Reshaping a nanobody against a Paenibacillus signal peptidase

The starting design is a 126-residue nanobody that meets its target mainly through its CDR3 loop, with CDR2 resting alongside. The target is signal peptidase I from Paenibacillus, possibly just one domain of it. Nothing here has been tested at the bench: structures and effects on binding all come from computation.

Target sequence: MHDIAPLVAGWIDQRGRIELPSFGISMYPLIQQGNVSTFVKVSSEELRIGDVCLFITQQELMVAHRLRAIVTKDGETQYIFKGDTSYANDDPVPYKRIIGRFVRVNRNGVWLTPDHWKFRIFSWLAMHMPKWPGLMNRYIRSRWGHA

Starting nanobody: QVQLVESGGGLVQAGGSLRLSCAVSGRTSSINSMGWFRQAPGKEREFVAGIMWGSGSPYVADSAKGRFTISRDNAKNSVYLQMDSLKPEDTALYYCAATRRRSSFIIPTAEFYDYWGQGTQVTVSS

This is the structural model for those sequences.
Amino acid sequence: MHDIAPLVAGWIDQRGRIELPSFGISMYPLIQQGNVSTFVKVSSEELRIGDVCLFITQQELMVAHRLRAIVTKDGETQYIFKGDTSYANDDPVPYKRIIGRFVRVNRNGVWLTPDHWKFRIFSWLAMHMPKWPGLMNRYIRSRWGHA
Amino acid sequence: QVQLVESGGGLVQAGGSLRLSCAVSGRTSSINSMGWFRQAPGKEREFVAGIMWGSGSPYVADSAKGRFTISRDNAKNSVYLQMDSLKPEDTALYYCAATRRRSSFIIPTAEFYDYWGQGTQVTVSS
């Protein structure tokens, strides 16, 4: 099995960006099931807390989550991500596992950016409201989990 | 480990329909997602459609959107590509592909896929 991070990094180098259809609820409501997200190359110097990045977890899952912390461990910079609807942080990862930064999402033919005022509010809530994951998961269950 | 066998290709008139099948065998529980790719002579393999193995959630490339549908039959371990409103430009060798690489995305790049079928020819006449 080939290491996935160099493969995907090569795609961004060739095209400047990568567009991927996502499946999952971890970045609801910013990224919803079937939405197509655009990711661009990002340097370690450009990364900011609150950015959403495509990266590979320590468990070898390629996913997009929000950057919550940048820490130093044993002289190395580590990045801590968390899904907006997740209850716990991902394990820390080094920069080499970060593939790109989210810049827009296509929802039903319309491109939306994180600068949109609604997404700025949702991003702030995801970062600063401890009960946000619980509220969102309850809403998701209520809307799509009725049986 | 995972074996893929395509079927259902053939000759069809423009505007017609064709259904491709991909029979999946072996260690299917480890599959993350599957895709259909196509390759016309002298061209690189092009992503057509993909499906998340567990959820059955589909995605269709822009070139085929509204015309092609991908689906999975859990009972038969098969993936289907329903092709409607076929055009001569759809003429190609169609490949079924699978990956074990874990992702919350369907990846439209052939290099992501570890397992490939032999392909089935689709020819659309004008």

Residues are numbered sequentially along each chain, not by an antibody scheme. The binder's CDR3 makes backbone hydrogen bonds to the target's Pro21, Phe23 and Met62, and sets Phe105 among hydrophobic side chains including the target's Leu20, Leu54 and Met62. Later CDR3 residues lie against a target helix bearing Ile4, Leu7 and Trp11. From CDR2, Met52, Ser57 and Tyr59 gather around the target's Phe23. Each step is built on the best design so far and compared with it.

1. What happens when p.Tyr59Met and p.Phe105Val are made together? The binder's Tyr59 touches the target's Pro21, Phe23 and Val36, while Phe105 contacts Leu20, Pro21, Ser22, Phe39, Leu54, Met62 and Val63. The variant is predicted to bind more weakly and is set aside. Its pose changes: Met59 misses Val36, and Val105 lies against the target's Phe23 and Leu61, with a backbone hydrogen bond to Phe23. Valine is probably too small to fill the ring's place, though either swap could contribute.

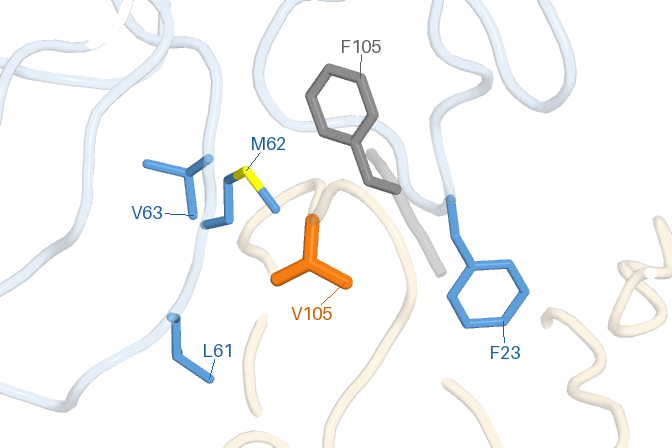
The p.Phe105Val site, with the old binder laid onto the new pose, shows the old side chain in gray, the new in orange and target Phe23, Leu61, Met62 and Val63 in blue. Each close-up shows one of several predicted models, with close polar atoms joined by dashes; the text follows the consensus of the predictions, so the two can differ.

2. How does p.Tyr59Phe fare? It removes only the hydroxyl from the CDR2 ring that touches the target's Pro21, Phe23 and Val36. Predicted binding is about the same, and tyrosine stays. Phe59 keeps Pro21 and Val36 but loses Phe23, so the hydroxyl appears to add little.

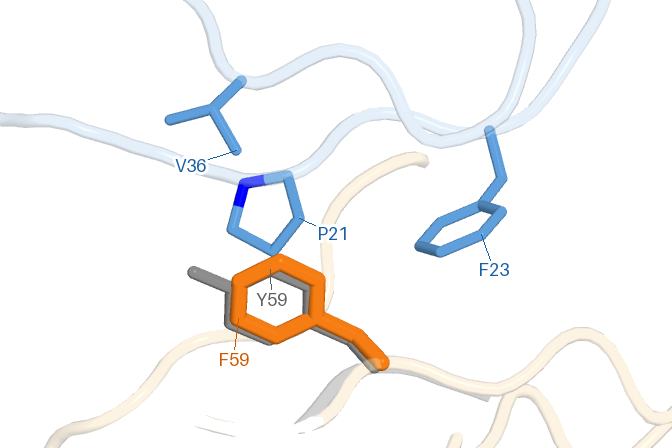
The p.Tyr59Phe swap is shown beside target Pro21, Phe23 and Val36.

3. What does p.Tyr59Asp do at the same position? A short, charged side chain replaces the ring lying on the target's Pro21, Phe23 and Val36. The swap is computed to be strongly unfavorable and is dropped. No reliable pose emerges, but a likely reason is that a carboxylate gives up water here and finds only nonpolar partners in return.

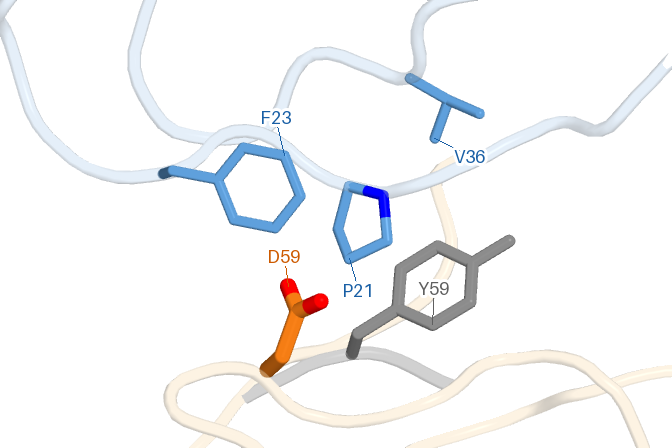
Target Pro21, Phe23 and Val36 surround the p.Tyr59Asp site.

4. What is the effect of p.Arg101Phe in CDR3? The binder's Arg101 lies against the target's Met1, His2 and Ile4, and hydrogen-bonds to the His2 backbone. This variant is predicted to bind more tightly and becomes the best design so far. Phe101 gives up the hydrogen bond and touches the target's Ile4 and Met62, suggesting that a hydrophobic group bridging helix and strand suits this spot better than a charge. The gain comes even though the binder's Ile107, Glu111 and Phe112 lose contact with the target's Leu20, Leu7 and Ile4, respectively.

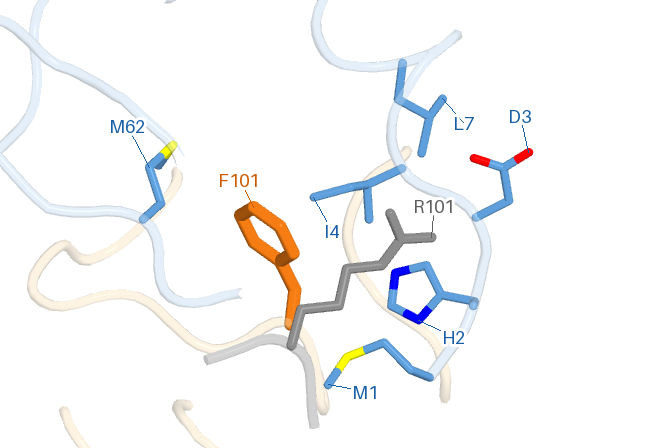
The p.Arg101Phe swap appears with target Met1, His2, Asp3, Ile4, Leu7 and Met62.

5. What comes of pairing p.Arg102Val with p.Phe112Leu? The binder's Arg102 touches the target's Leu61, hydrogen-bonds to the Gln59 backbone and pairs backbones with Met62. Its Phe112 now rests on Leu7, Val8 and Trp11 of the target helix. The pair is expected to hurt badly and is not kept. The complex cannot be modelled with confidence. Leucine may cover the helix less well than a flat ring, or valine may disturb the loop, and this step cannot separate the two.

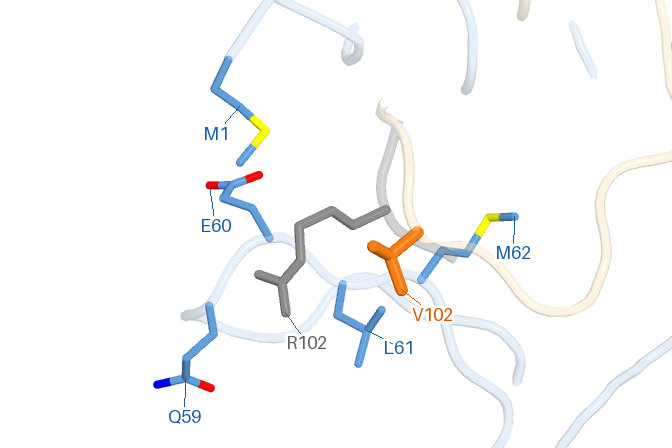
The p.Arg102Val variant is laid onto the earlier design's pose near target Met1, Gln59, Glu60, Leu61 and Met62.

6. How about p.Arg102Gly with p.Ile106Val? The first removes the side chain that reaches the target's Gln59 and Leu61. The second shortens a residue that touches the target's Phe23 and shares a backbone hydrogen bond with Pro21. The variant is about level by the score, so neither swap is carried forward. Gly102 only grazes the target's Glu60, Leu61 and Met62, while Val106 keeps its predecessor's contacts and adds packing against Pro21. Elsewhere, the binder's Phe101 gains Ile56 and Phe112 gains Ile18, but Ser104 loses its backbone bond to Met62 and Phe105 loses Pro21 and Phe39. Gains and losses may cancel, and the arginine seems dispensable in this combination.

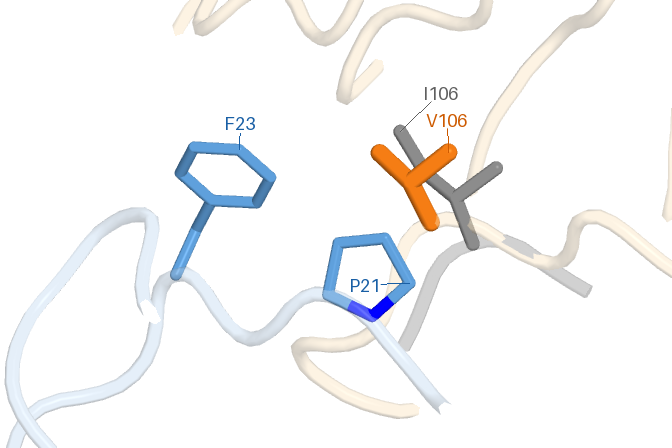
The p.Ile106Val swap is drawn with target Pro21 and Phe23.

7. What does p.Met52Phe bring to CDR2? The binder's Met52 touches just the target's Phe23. The swap is computed to be roughly neutral, and methionine stays. Phe52 meets the same residue and nothing new, so either hydrophobic side chain seems to serve.

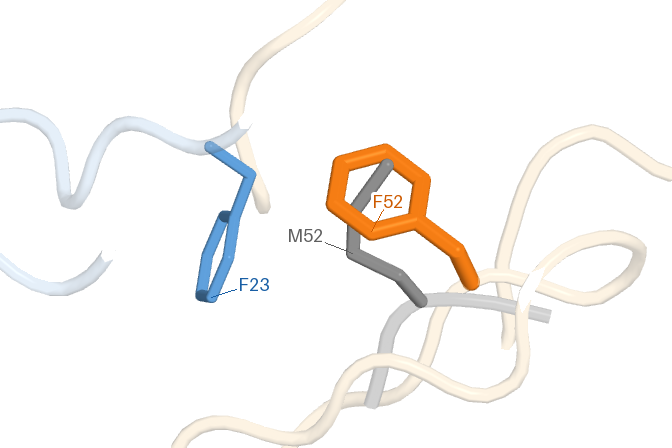
The p.Met52Phe site is shown against target Phe23.

8. What follows from p.Ser57Thr together with p.Pro108Arg? The binder's Ser57 rests on the target's Phe23, and Pro108 in CDR3 only brushes Glu19 and Leu20. The variant is predicted to bind far more weakly and is discarded. It yields no dependable pose, and the sparse original contacts do not explain so large a drop. Proline may be holding CDR3 in shape, or threonine's extra methyl may crowd CDR2.

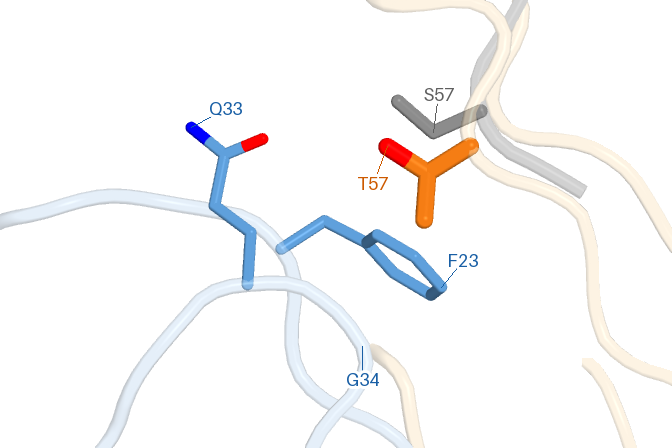
The p.Ser57Thr variant is laid onto the earlier design's pose beside target Phe23, Gln33 and Gly34.

9. How do p.Tyr59Thr and p.Ser104Arg behave as a pair? The binder's Tyr59 covers the target's Pro21, Phe23 and Val36, and Ser104 makes backbone hydrogen bonds with Phe23 and Met62. Predicted binding hardly moves, so the best design so far stands. Thr59 retains Pro21 and Phe23, while Arg104 preserves the backbone bonds and adds contact with the target's Val63. Position 104 probably accepts a long side chain because it works through its backbone. Position 59 evidently manages without a ring here, though one swap could be offsetting the other.

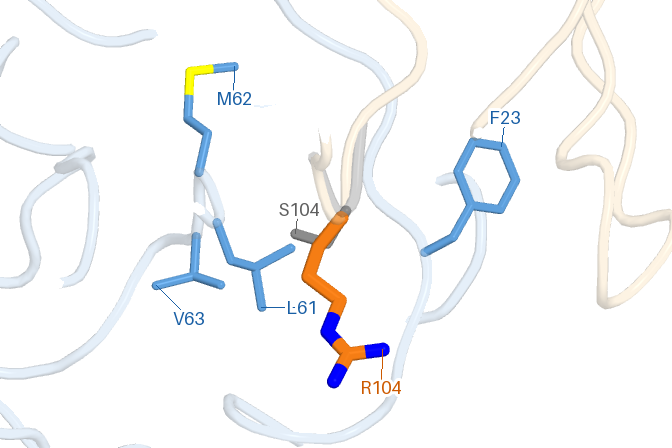
The p.Ser104Arg swap appears among target Phe23, Leu61, Met62 and Val63.

10. What happens when p.Phe101Leu is combined with p.Ile106Val? The binder's Phe101 contacts the target's Ile4 and Met62, and Ile106 touches Phe23 while bonding to the Pro21 backbone. The pair is computed to be favorable, and both swaps enter the best design so far. Leu101 keeps the same partners, Val106 again adds packing on Pro21, and the binder's Phe112 gains the target's Ile18. Smaller hydrophobic side chains may let the loop settle more snugly. Neither swap is tried alone, so the credit belongs to the pair.

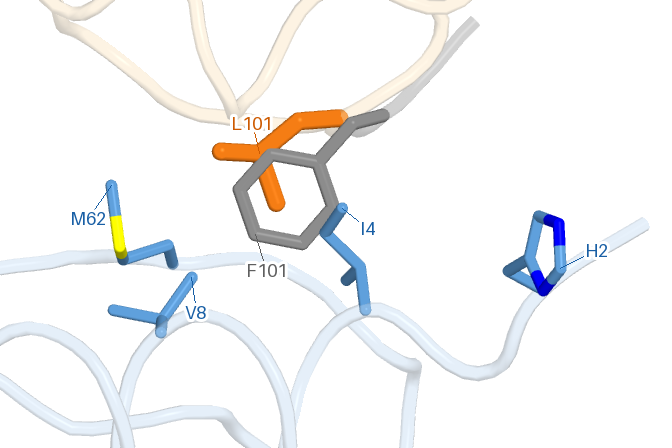
The p.Phe101Leu site is drawn with target His2, Ile4, Val8 and Met62.

11. What does p.Thr109Pro do to CDR3? The binder's Thr109 touches Trp11 on the target helix. The swap is far inferior by the score and is dropped. No trustworthy pose is found. Proline restricts the backbone and lacks an amide hydrogen, and directly after the binder's Pro108 it may force a shape that no longer matches the target.

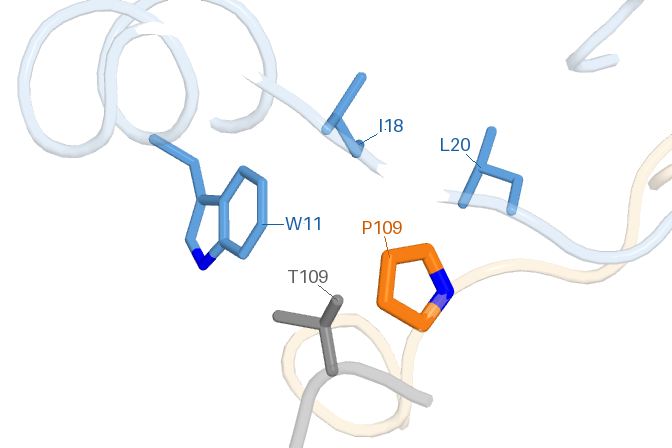
The p.Thr109Pro site is shown near target Trp11, Ile18 and Leu20.

12. And if p.Met52Phe accompanies p.Thr109Pro? The binder's Met52 touches the target's Phe23, and Thr109 touches Trp11. This combination is expected to hurt severely and is not kept. Again the modelled placement is uncertain. The proline is the likely cause, since it has a similar effect alone, whereas p.Met52Phe alone is neutral in step 7.

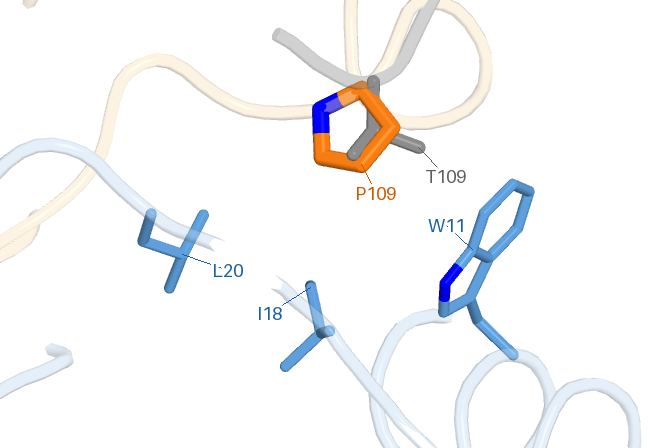
The p.Thr109Pro variant is laid onto the earlier design's pose by target Trp11, Ile18 and Leu20.

13. What results from p.Ile107Tyr with p.Thr109Met? The binder's Ile107 is by now only in light contact with the target's Leu20 and Met62, and Thr109 touches Trp11. The variant is predicted to bind more tightly, and both swaps are carried forward. Tyr107 sits firmly against Leu20 and Met62, while Met109 reaches Trp11, Ile18 and Leu20. The larger side chains plausibly fill hydrophobic space between the target's helix and strands, although their shares are unknown. That seems to outweigh the binder's Leu101 losing Met62 and its Phe105 losing Pro21 and Val63.

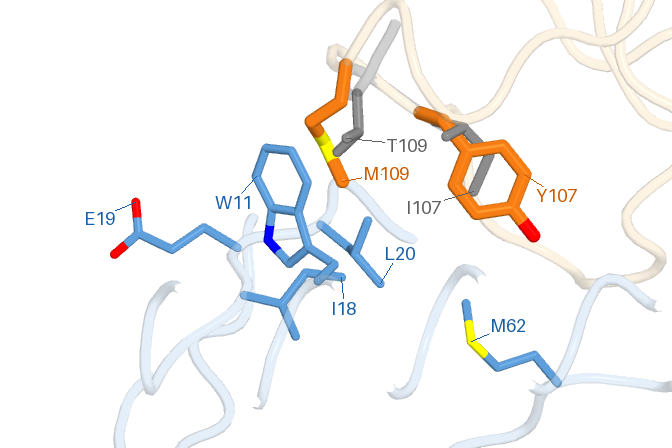
The p.Thr109Met and p.Ile107Tyr swaps appear with target Trp11, Ile18, Glu19, Leu20 and Met62.

14. How does p.Met109Phe compare? It puts a ring in place of the binder's methionine, which spans the target's Trp11, Ile18 and Leu20. The swap is computed to be unfavorable, so methionine remains. Phe109 keeps Trp11 and Ile18 but loses Leu20. A flexible chain can probably follow this surface where a rigid ring cannot.

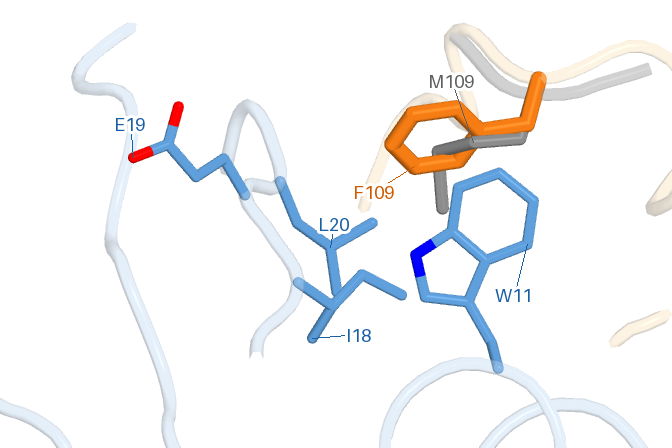
The p.Met109Phe swap is drawn beside target Trp11, Ile18, Glu19 and Leu20.

15. What do p.Arg102Lys and p.Phe112Lys do together? The binder's Arg102 touches the target's Leu61 and pairs backbones with Met62, while Phe112 covers Leu7, Val8, Trp11 and Ile18. The variant is predicted to bind far more weakly and is set aside. It has no well-defined pose. Suspicion falls on Lys112, which would put a charge on a hydrophobic patch, while Lys102 is a conservative change at a position that accepts glycine in step 6. Still, both variants that replace Phe112 also alter Arg102, so this remains an inference.

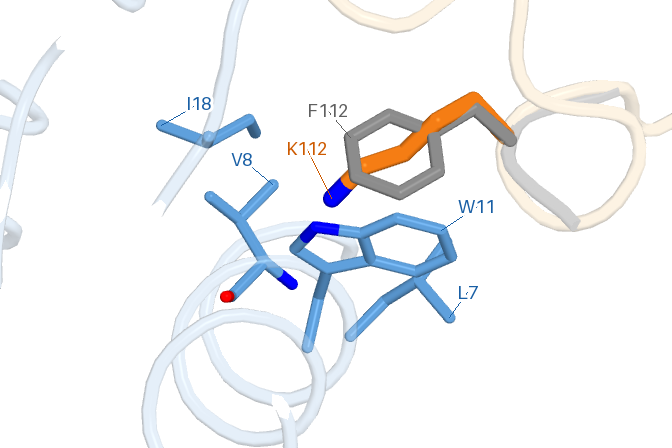
The p.Phe112Lys variant is laid onto the earlier design's pose next to target Leu7, Val8, Trp11 and Ile18.

The best design overall is the one from step 13, which differs from the start by p.Arg101Leu, p.Ile106Val, p.Ile107Tyr and p.Thr109Met. It is far superior to the start by the score, and its interface is modelled with confidence, including a salt bridge from the binder's Glu111 to the target's Arg15.

Final nanobody: QVQLVESGGGLVQAGGSLRLSCAVSGRTSSINSMGWFRQAPGKEREFVAGIMWGSGSPYVADSAKGRFTISRDNAKNSVYLQMDSLKPEDTALYYCAATRLRSSFVYPMAEFYDYWGQGTQVTVSS

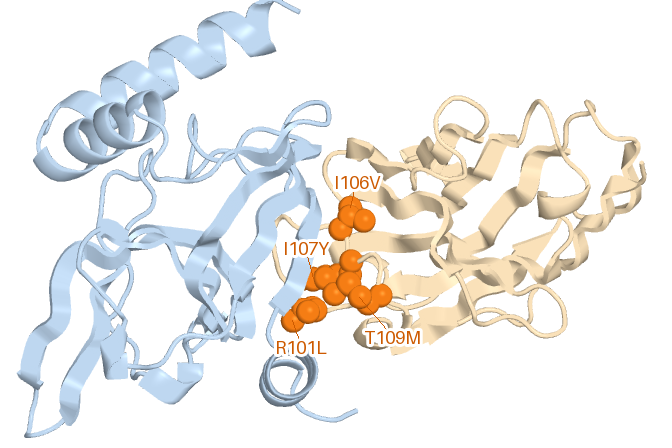
The whole final complex has the target in pale blue, the binder in pale orange and the side chains that differ from the start as orange spheres.

For this target, the predictions favor a CDR3 that holds backbone hydrogen bonds to the target's Pro21, Phe23 and Met62 and surrounds them with well-fitted hydrophobic side chains. On the binder, that means leucine or phenylalanine at 101 against the target's Ile4, valine or isoleucine at 106, and tyrosine at 107 together with a flexible methionine at 109 around the target's Leu20. They also favor keeping Phe105 among the target's Leu20, Leu54 and Met62, and Phe112 on its helix, though those rings are only ever replaced alongside other swaps. In CDR2, uncharged side chains at 52 and 59 suit the patch around the target's Phe23, and binder positions 102 and 104 appear to allow some variety.

The predictions argue against aspartate at binder position 59, a return to arginine at 101, and proline or phenylalanine at 109. With less certainty, they also discourage valine at 105, leucine or lysine at 112, and changing Ser57 and Pro108 together.